Sequence changes in a minibinder against a bS18 acetyltransferase

The target was [ribosomal protein bS18]-alanine N-acetyltransferase from Acholeplasmataceae.

Target sequence: MIRKASLDDLQTIVDLENKVFGHTLGYAFLKQELLENEFSRMYVYTKNNQIIAYLSYRQIDTNADILNFLVDTPFQNQGIGKSLFEHVLLDMKEDGVNSLVLEVRTSNERAIYFYKKYGATIVTTIKNYYETEDAYMMYMEVK

Starting minibinder: MIKLLKVEVVRIKLSDGSEKYIIFPILELPNGPTPLYSIVTDKDDIEEKKKELKELTKKIFKIR

Predicted structure:
Amino acid sequence: MIRKASLDDLQTIVDLENKVFGHTLGYAFLKQELLENEFSRMYVYTKNNQIIAYLSYRQIDTNADILNFLVDTPFQNQGIGKSLFEHVLLDMKEDGVNSLVLEVRTSNERAIYFYKKYGATIVTTIKNYYETEDAYMMYMEVK
Amino acid sequence: MIKLLKVEVVRIKLSDGSEKYIIFPILELPNGPTPLYSIVTDKDDIEEKKKELKELTKKIFKIR
Repeated sequence: MIRKASLDDLQTIVDLENKVFGHTLGYAFLKQELLENEFSRMYVYTKNNQIIAYLSYRQIDTNADILNFLVDTPFQNQGIGKSLFEHVLLDMKEDGVNSLVLEVRTSNERAIYFYKKYGATIVTTIKNYYETEDAYMMYMEVK
Repeated sequence: MIKLLKVEVVRIKLSDGSEKYIIFPILELPNGPTPLYSIVTDKDDIEEKKKELKELTKKIFKIR
């Protein structure tokens, strides 16, 4: 089940960020994004009342910028990420979004391939964005 | 402590051949750069949109 995140989800999201990424934006930051940032949108994917994937983005005018997108390790490669991303794309289109920006580790070939299937292209490299690793900035039109 | 390091501008070419510009901040966070806000705009609006992005960044992250 895909739904908007709530305050009660935030600690689980922090735990997932630490588990999947090895770091987190932190509870205080995510709480501010959820409650105080009018541009922020946060979605969770639940299975058996367990959050197994999470996607957040910010929308300014017609552009969306992905903040974080993860699938819990045991549930990867099962179409869950695709399902969540496509759900969010439909909501973005309904809200008038026509462009999407995101960042991905230069080593994350699977994520790069995933986004390219939706028409995303690499438009620049951000040096040391991930501490000791560069990020590709990718852009796609949302049609 | 969150710190605004700079604002970057990247030119992109759309599928219809037109050009747009992505404007985004580079921030310093305790665990690395923060995920971006970005604005997509036209060439003539770049300097105005850079100012808007800086003010928005300071407001959201409470930087002074």

All structures here were computed models, and the outcomes drawn from them were predictions rather than measurements.

1. Computed for p.Ile12Tyr: weaker binding than the starting design, which remained the reference. Ile12, on the binder's first strand, lay against target Val123 and Tyr139. Tyrosine kept both neighbors and added a hydrogen bond to target Thr121, so the contacts did not explain the decline. A compact aliphatic side chain may simply have fitted this surface better than a large ring.

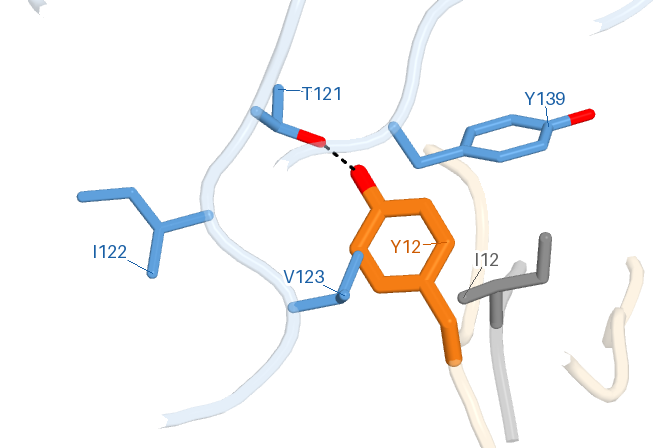
The p.Ile12Tyr change near target Thr121, Val123 and Tyr139, with the old side chain in gray, the new one in orange and target residues in blue. The close-ups each come from a single predicted structure, whose polar contacts are dashed; a bond that most other predictions lack is treated as absent in the text.

2. With p.Leu14Ser, predicted binding held steady, and the change was not kept. Farther along the first strand, serine exchanged leucine's packing against target Tyr139 for a hydrogen bond to target Glu141. Elsewhere, binder Tyr37 bonded to target Asn37, and binder Lys49 formed a salt bridge with target Asp61. The polar gains may have done no more than offset the lost nonpolar contact.

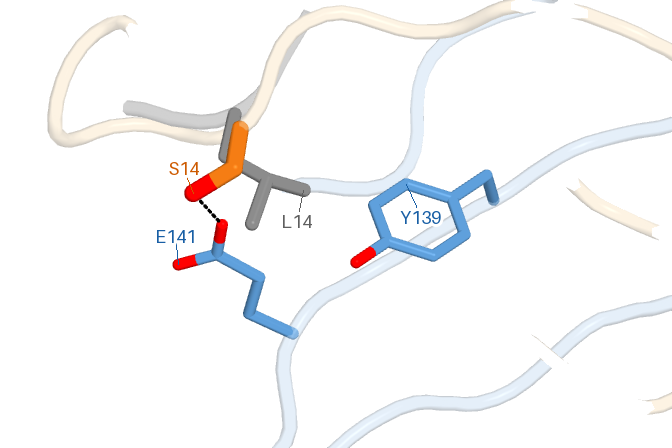
The p.Leu14Ser change beside target Tyr139 and Glu141.

3. Relative to the reference, p.Phe24Tyr/p.Pro35Ala/p.Leu36Ile/p.Phe61Tyr seemed to favor complex formation in the model, and this mutant became the new reference. On the binder's second strand, Tyr24 retained phenylalanine's contacts with target Ile126 and Met137. On the third, position 35 moved from target Leu67 to Tyr129, where it packed and made a backbone hydrogen bond, while position 36 moved from target Glu103 to Arg58. In the binder's helix, Tyr61 still met target Phe29 but also reached Gln32 and hydrogen-bonded to Glu33. Tyrosine plausibly suited this mixed aromatic and polar patch, although none of the changes could be credited individually.

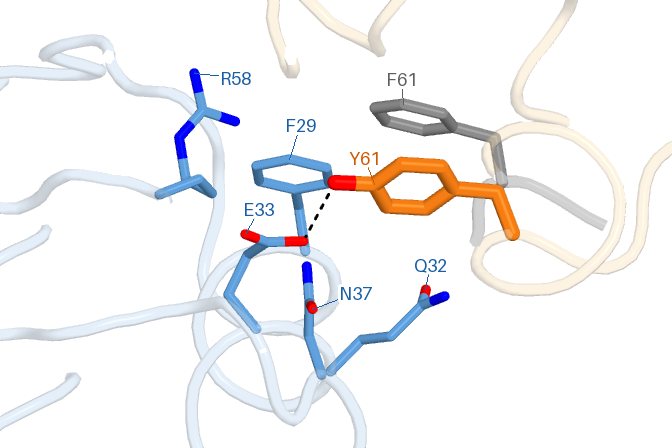
The p.Phe61Tyr change among target Phe29, Gln32, Glu33, Asn37 and Arg58.

4. Computed for p.Tyr37Lys: weaker binding, leaving the reference in place. Tyr37, on the binder's third strand, had rested against target Asn37, Arg58 and Ile60, with a hydrogen bond to Asn37 and a backbone bond to Asp65. Lysine kept only the packing on Arg58 and Ile60 and brought a positive charge close to that arginine. Repulsion and the loss of the ring were both plausible costs.

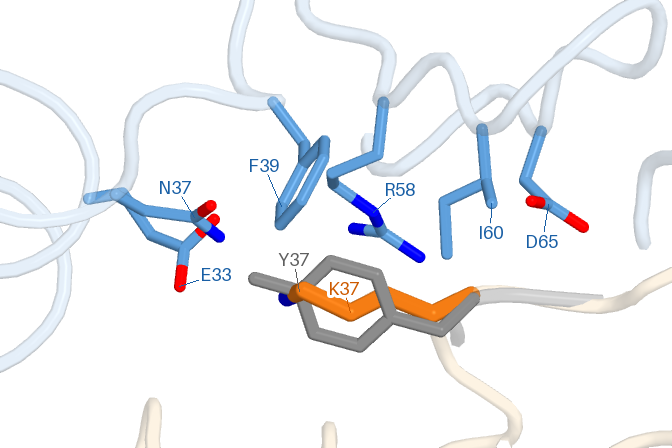
The p.Tyr37Lys change near target Asn37, Arg58, Ile60 and Asp65.

5. With p.Tyr37Arg, predicted binding deteriorated, and tyrosine was retained. Arginine preserved the hydrogen bonds to target Asn37 and Asp65 and packed against Phe39, Arg58 and Ile60, so missing bonds could not account for both results at this position. Lysine and arginine each replaced a flat, neutral ring with a flexible cation, which suggested that the surface beside target Arg58 preferred the ring.

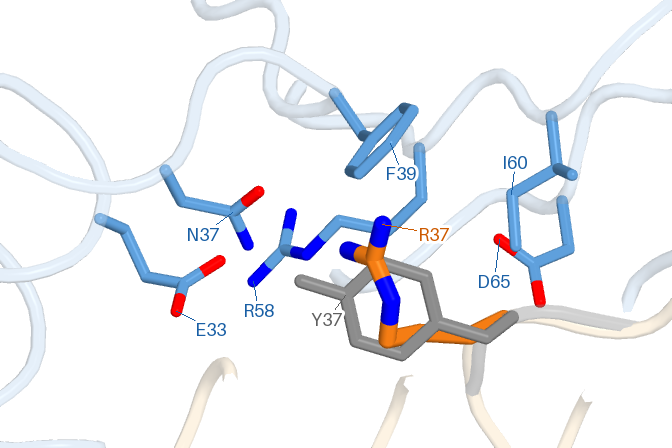
The p.Tyr37Arg change near target Asn37, Phe39, Arg58, Ile60 and Asp65.

6. Relative to the reference, p.Ile60Val appeared to leave modeled complex formation essentially unaffected, and it was not adopted. In the binder's helix, Ile60 had touched target Asn37 and Phe39 and made a backbone hydrogen bond to Gln32. The shorter valine held no lasting contact, and binder Ile2 and Leu29 also left target Phe29. New packing elsewhere, including binder Ala35 on target Leu67 and binder Ile36 on target Glu103, may have compensated.

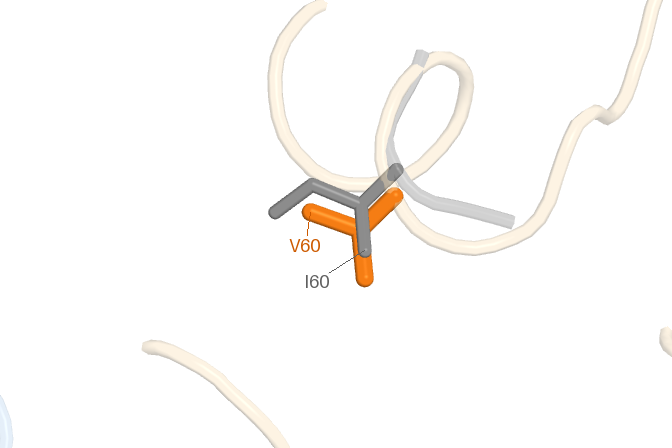
The p.Ile60Val change, with the old binder laid onto the new pose and no target residue near enough to draw.

7. Computed for p.Ile60Leu: much the same binding, so the reference stood. Leucine kept the backbone bond to target Gln32 and the packing on Phe39, but not the contact with Asn37. Together with the valine mutant, this suggested that the exact shape of the aliphatic side chain at binder position 60 mattered little.

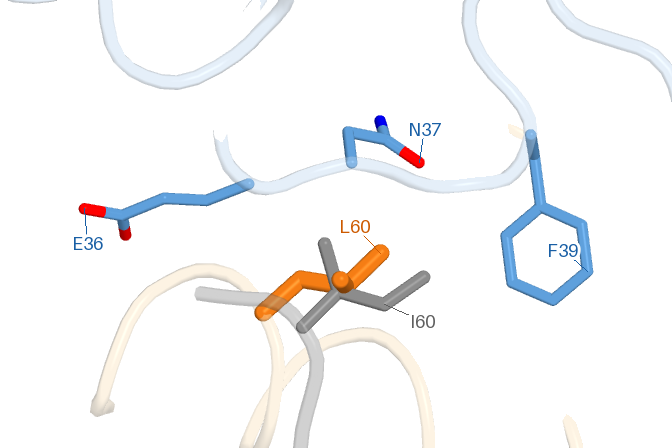
The p.Ile60Leu change beside target Glu36, Asn37 and Phe39.

8. With p.Gly32Ser/p.Ile36Leu/p.Leu56Ser/p.Tyr61Asn, predicted binding deteriorated, and the mutant was discarded. On the binder's third strand, position 32 made no stable contact before or after, and position 36 traded packing on target Arg58 for a backbone bond to it. In the helix, Ser56 lost leucine's contacts with target Phe39 and Ile60, while Asn61 lost tyrosine's with Phe29, Gln32 and Glu33. The binder also shifted on the target. Small polar residues probably could not replace the helix's large packing groups, but the changes were not tested separately.

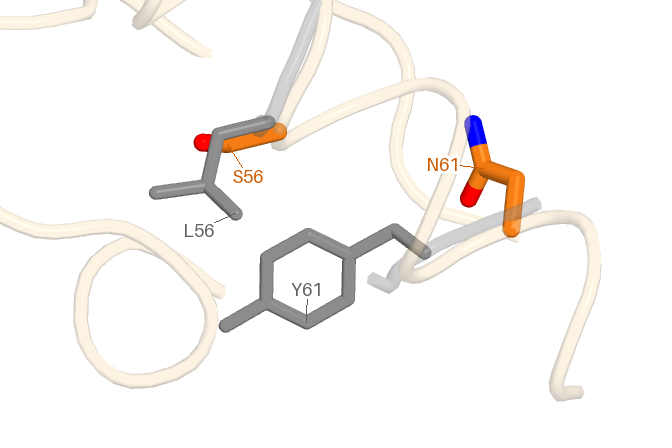
The p.Tyr61Asn and p.Leu56Ser changes, with the old binder laid onto the new pose and no target residue near enough to draw.

9. Relative to the reference, p.Pro33Asn seemed to favor the modeled complex, and it was carried forward into a new reference. Proline, on the binder's third strand, had only grazed target Tyr129. Asparagine instead hydrogen-bonded to the backbone of Thr24 in a target loop. Binder Leu29 and Asn31 engaged the adjacent target Leu25, and binder Thr34 bonded to the backbone of target Tyr129 as Ala35 let go of that residue. An amide can pair with exposed main chain in a way that proline's ring cannot, which probably helped secure the loop.

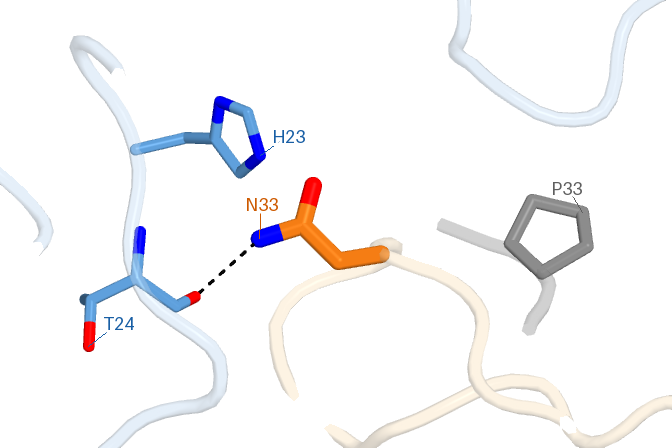
The p.Pro33Asn change near target His23 and Thr24, with the old binder laid onto the new pose.

10. Computed for p.Leu53Ala: essentially unaltered binding, and the change was set aside. This leucine in the binder's helix had made only glancing contact with target Ile60, and alanine made none that persisted. A side chain at the margin of the interface apparently had little to lose by being shortened.

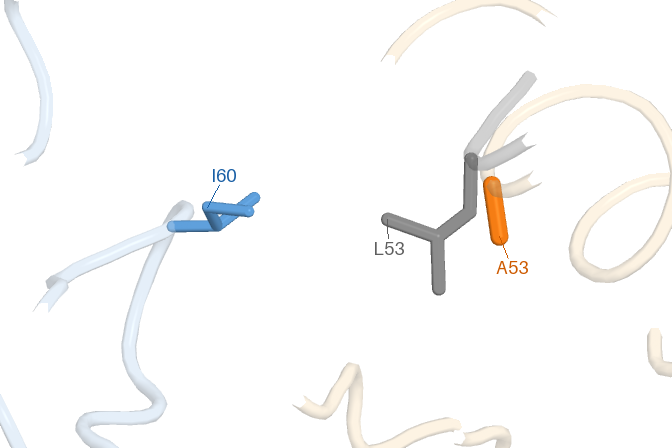
The p.Leu53Ala change near target Ile60.

11. With p.Leu14Ala, predicted binding held steady, and leucine stayed. Alanine gave up the packing on target Tyr139 and merely brushed Glu141. Because it lacked serine's hydroxyl yet was tolerated as well, the simpler reading of both mutants was that binder Leu14 contributed little in the first place.

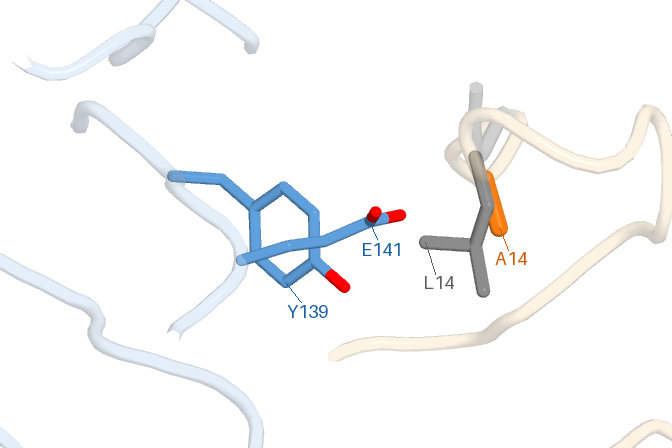
The p.Leu14Ala change beside target Tyr139 and Glu141.

12. Relative to the reference, p.Ile26Met appeared to make little difference to the modeled complex and was not kept. Ile26, on the binder's second strand, had scarcely reached target Ile126 and Tyr129. The longer methionine settled against Ile126, but binder Thr34 lost its bond to the backbone of target Tyr129. The nonpolar gain may have been too small to tell, or been canceled by that loss.

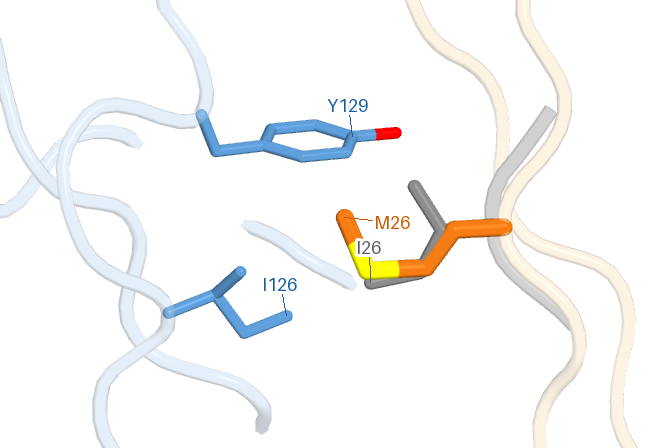
The p.Ile26Met change near target Ile126 and Tyr129.

13. Computed for p.Ser38Thr: about the same binding, so serine was retained. From a binder loop, Ser38 made backbone hydrogen bonds to target Asn63 and Asp65 and a side-chain bond to Asn63. Threonine preserved these, added a side-chain bond to Asp65 and packed against Asp65 and Val101. Either small hydroxyl residue seemed to suit this polar stretch of target strand, with no evident benefit from the extra methyl group.

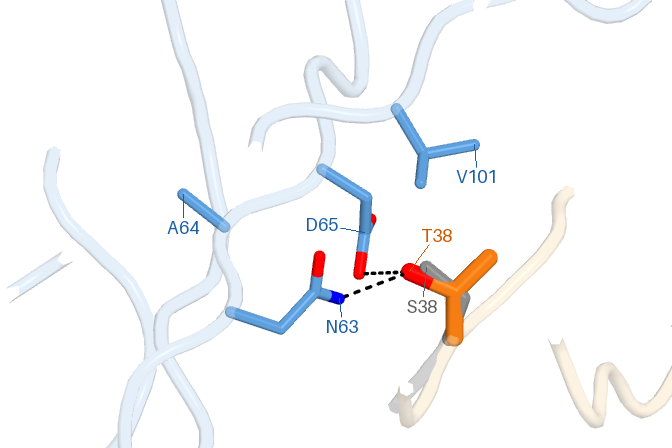
The p.Ser38Thr change among target Asn63, Asp65 and Val101.

14. With p.Tyr24Trp/p.Ile26Phe/p.Ile36Arg/p.Val40Thr, predicted binding deteriorated sharply, and the reference was unchanged. On the binder's second strand, Trp24 added target Glu103 and Ile126 to tyrosine's contact with Met137, and Phe26 turned a slight touch on Tyr129 into packing. Thr40, on the fourth strand, stayed against target Asn63 and gained a backbone bond to it. Arg36 kept isoleucine's packing on target Glu103 and Tyr129, formed a salt bridge with Glu103 and hydrogen-bonded to Tyr129 and the Ile66 backbone, but it placed its charge near target Arg58. Meanwhile, binder Ser15 lost its bonds to target Glu141, and binder Ile22 left target Tyr139. Added bulk and repulsion may have outweighed the new contacts, though no single change could be blamed.

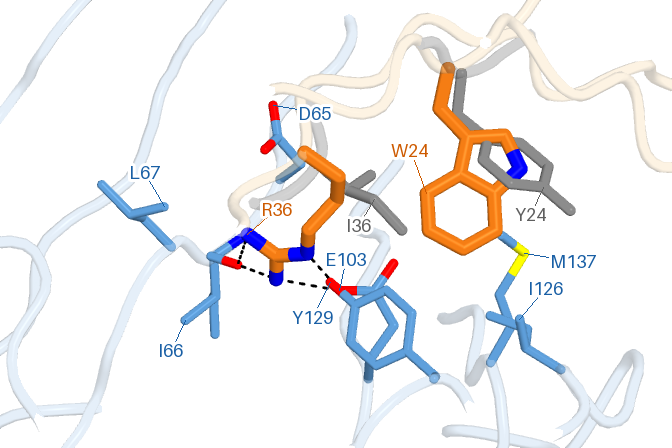
The p.Ile36Arg and p.Tyr24Trp changes near target Ile66, Glu103, Ile126, Tyr129 and Met137.

15. Relative to the reference, p.Leu56Ile seemed to leave modeled complex formation undisturbed, and it was not adopted. Both residues packed from the binder's helix onto target Phe39. That ring apparently accepted either branching pattern in a nonpolar side chain of this size.

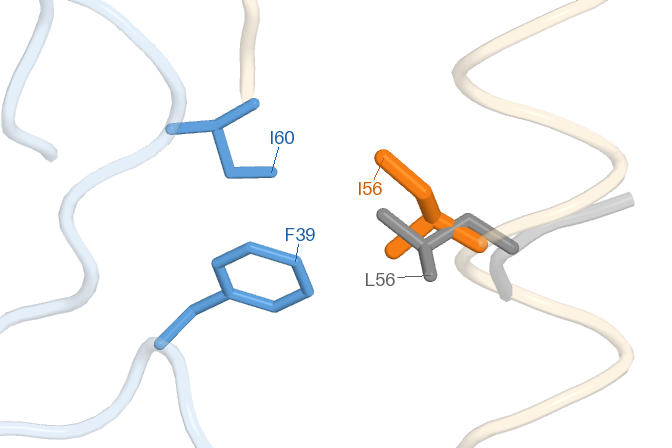
The p.Leu56Ile change beside target Phe39 and Ile60.

16. Computed for p.Ser15Thr: binding on a par with the reference, which kept its serine. In the loop after the binder's first strand, both residues bonded to target Glu141 through backbone and side chain. Threonine also packed against the glutamate, but, as at binder position 38, a methyl group seemed to add little once the hydrogen bonds were in place.

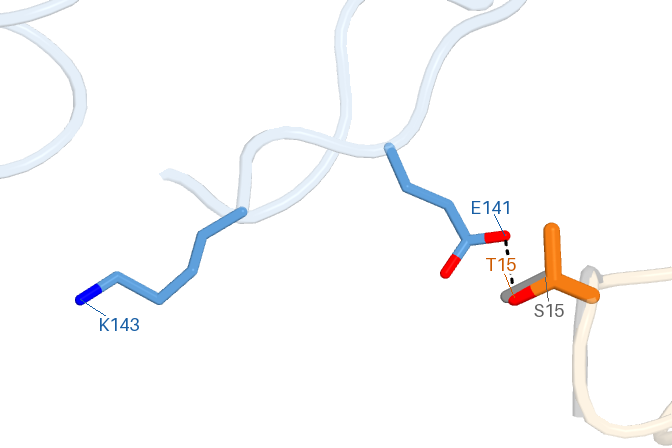
The p.Ser15Thr change beside target Glu141 and Lys143.

17. With p.Thr34Met, predicted binding improved, and the mutant became the reference. Thr34, on the binder's third strand, had packed against target Tyr129 and bonded to its backbone through the hydroxyl. Methionine also packed there, and a hydrogen bond now came from its own backbone. Its long, polarizable side chain may have fitted the aromatic ring better, although the contacts alone did not establish why it gained.

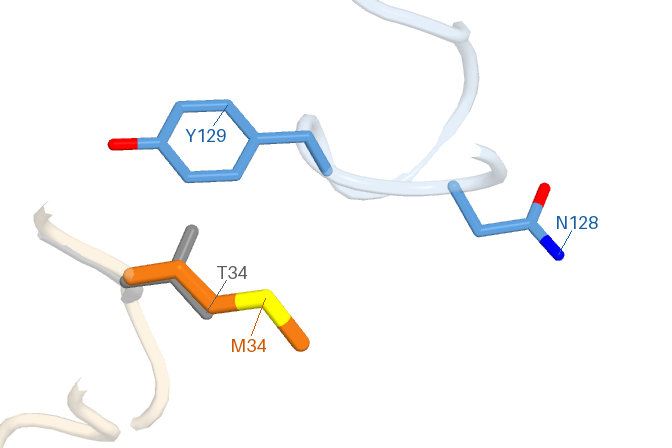
The p.Thr34Met change beside target Asn128 and Tyr129.

The best design overall carried p.Phe24Tyr/p.Pro33Asn/p.Thr34Met/p.Pro35Ala/p.Leu36Ile/p.Phe61Tyr. It was predicted to bind far better than the starting design, with a confidently modeled interface.

Final minibinder: MIKLLKVEVVRIKLSDGSEKYIIYPILELPNGNMAIYSIVTDKDDIEEKKKELKELTKKIYKIR

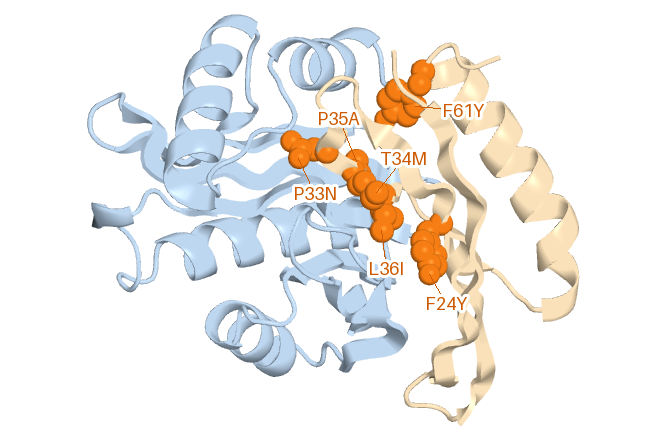
The final complex, with the target in pale blue, the binder in pale orange and the side chains that differ from the start as orange spheres.

For this target, the predictions favored nonpolar packing framed by hydrogen bonds. The target strand surface of Val101, Val123, Ile126, Met137 and Tyr139 was covered by binder Ile12, Ile22 and Tyr24, with isoleucine preferred to tyrosine at position 12. Binder positions 33 to 38 formed a central attachment. Here the models favored asparagine at 33 for the backbone of target Thr24, methionine at 34 for target Tyr129, and a neutral aromatic ring at 37 for target Arg58 and Ile60. Ile36 lay between them against target Glu103, Tyr129 and Met137.

Serine or threonine served equally at binder position 38, facing target Asn63 and Asp65, and at position 15, facing target Glu141. In the binder's helix, the preferred designs had leucine or isoleucine at 56 against target Phe39 and tyrosine at 61 against target Phe29 and Glu33, though the evidence for needing them came from combined changes. Binder positions 14, 26, 53 and 60 tolerated the single changes tried.

The predictions argued against a positive charge at binder position 37, beside target Arg58. Less certainly, they disfavored small polar residues at 56 and 61 together, and larger rings at 24 and 26 combined with arginine at 36. Extra contacts alone were no assurance of better predicted binding.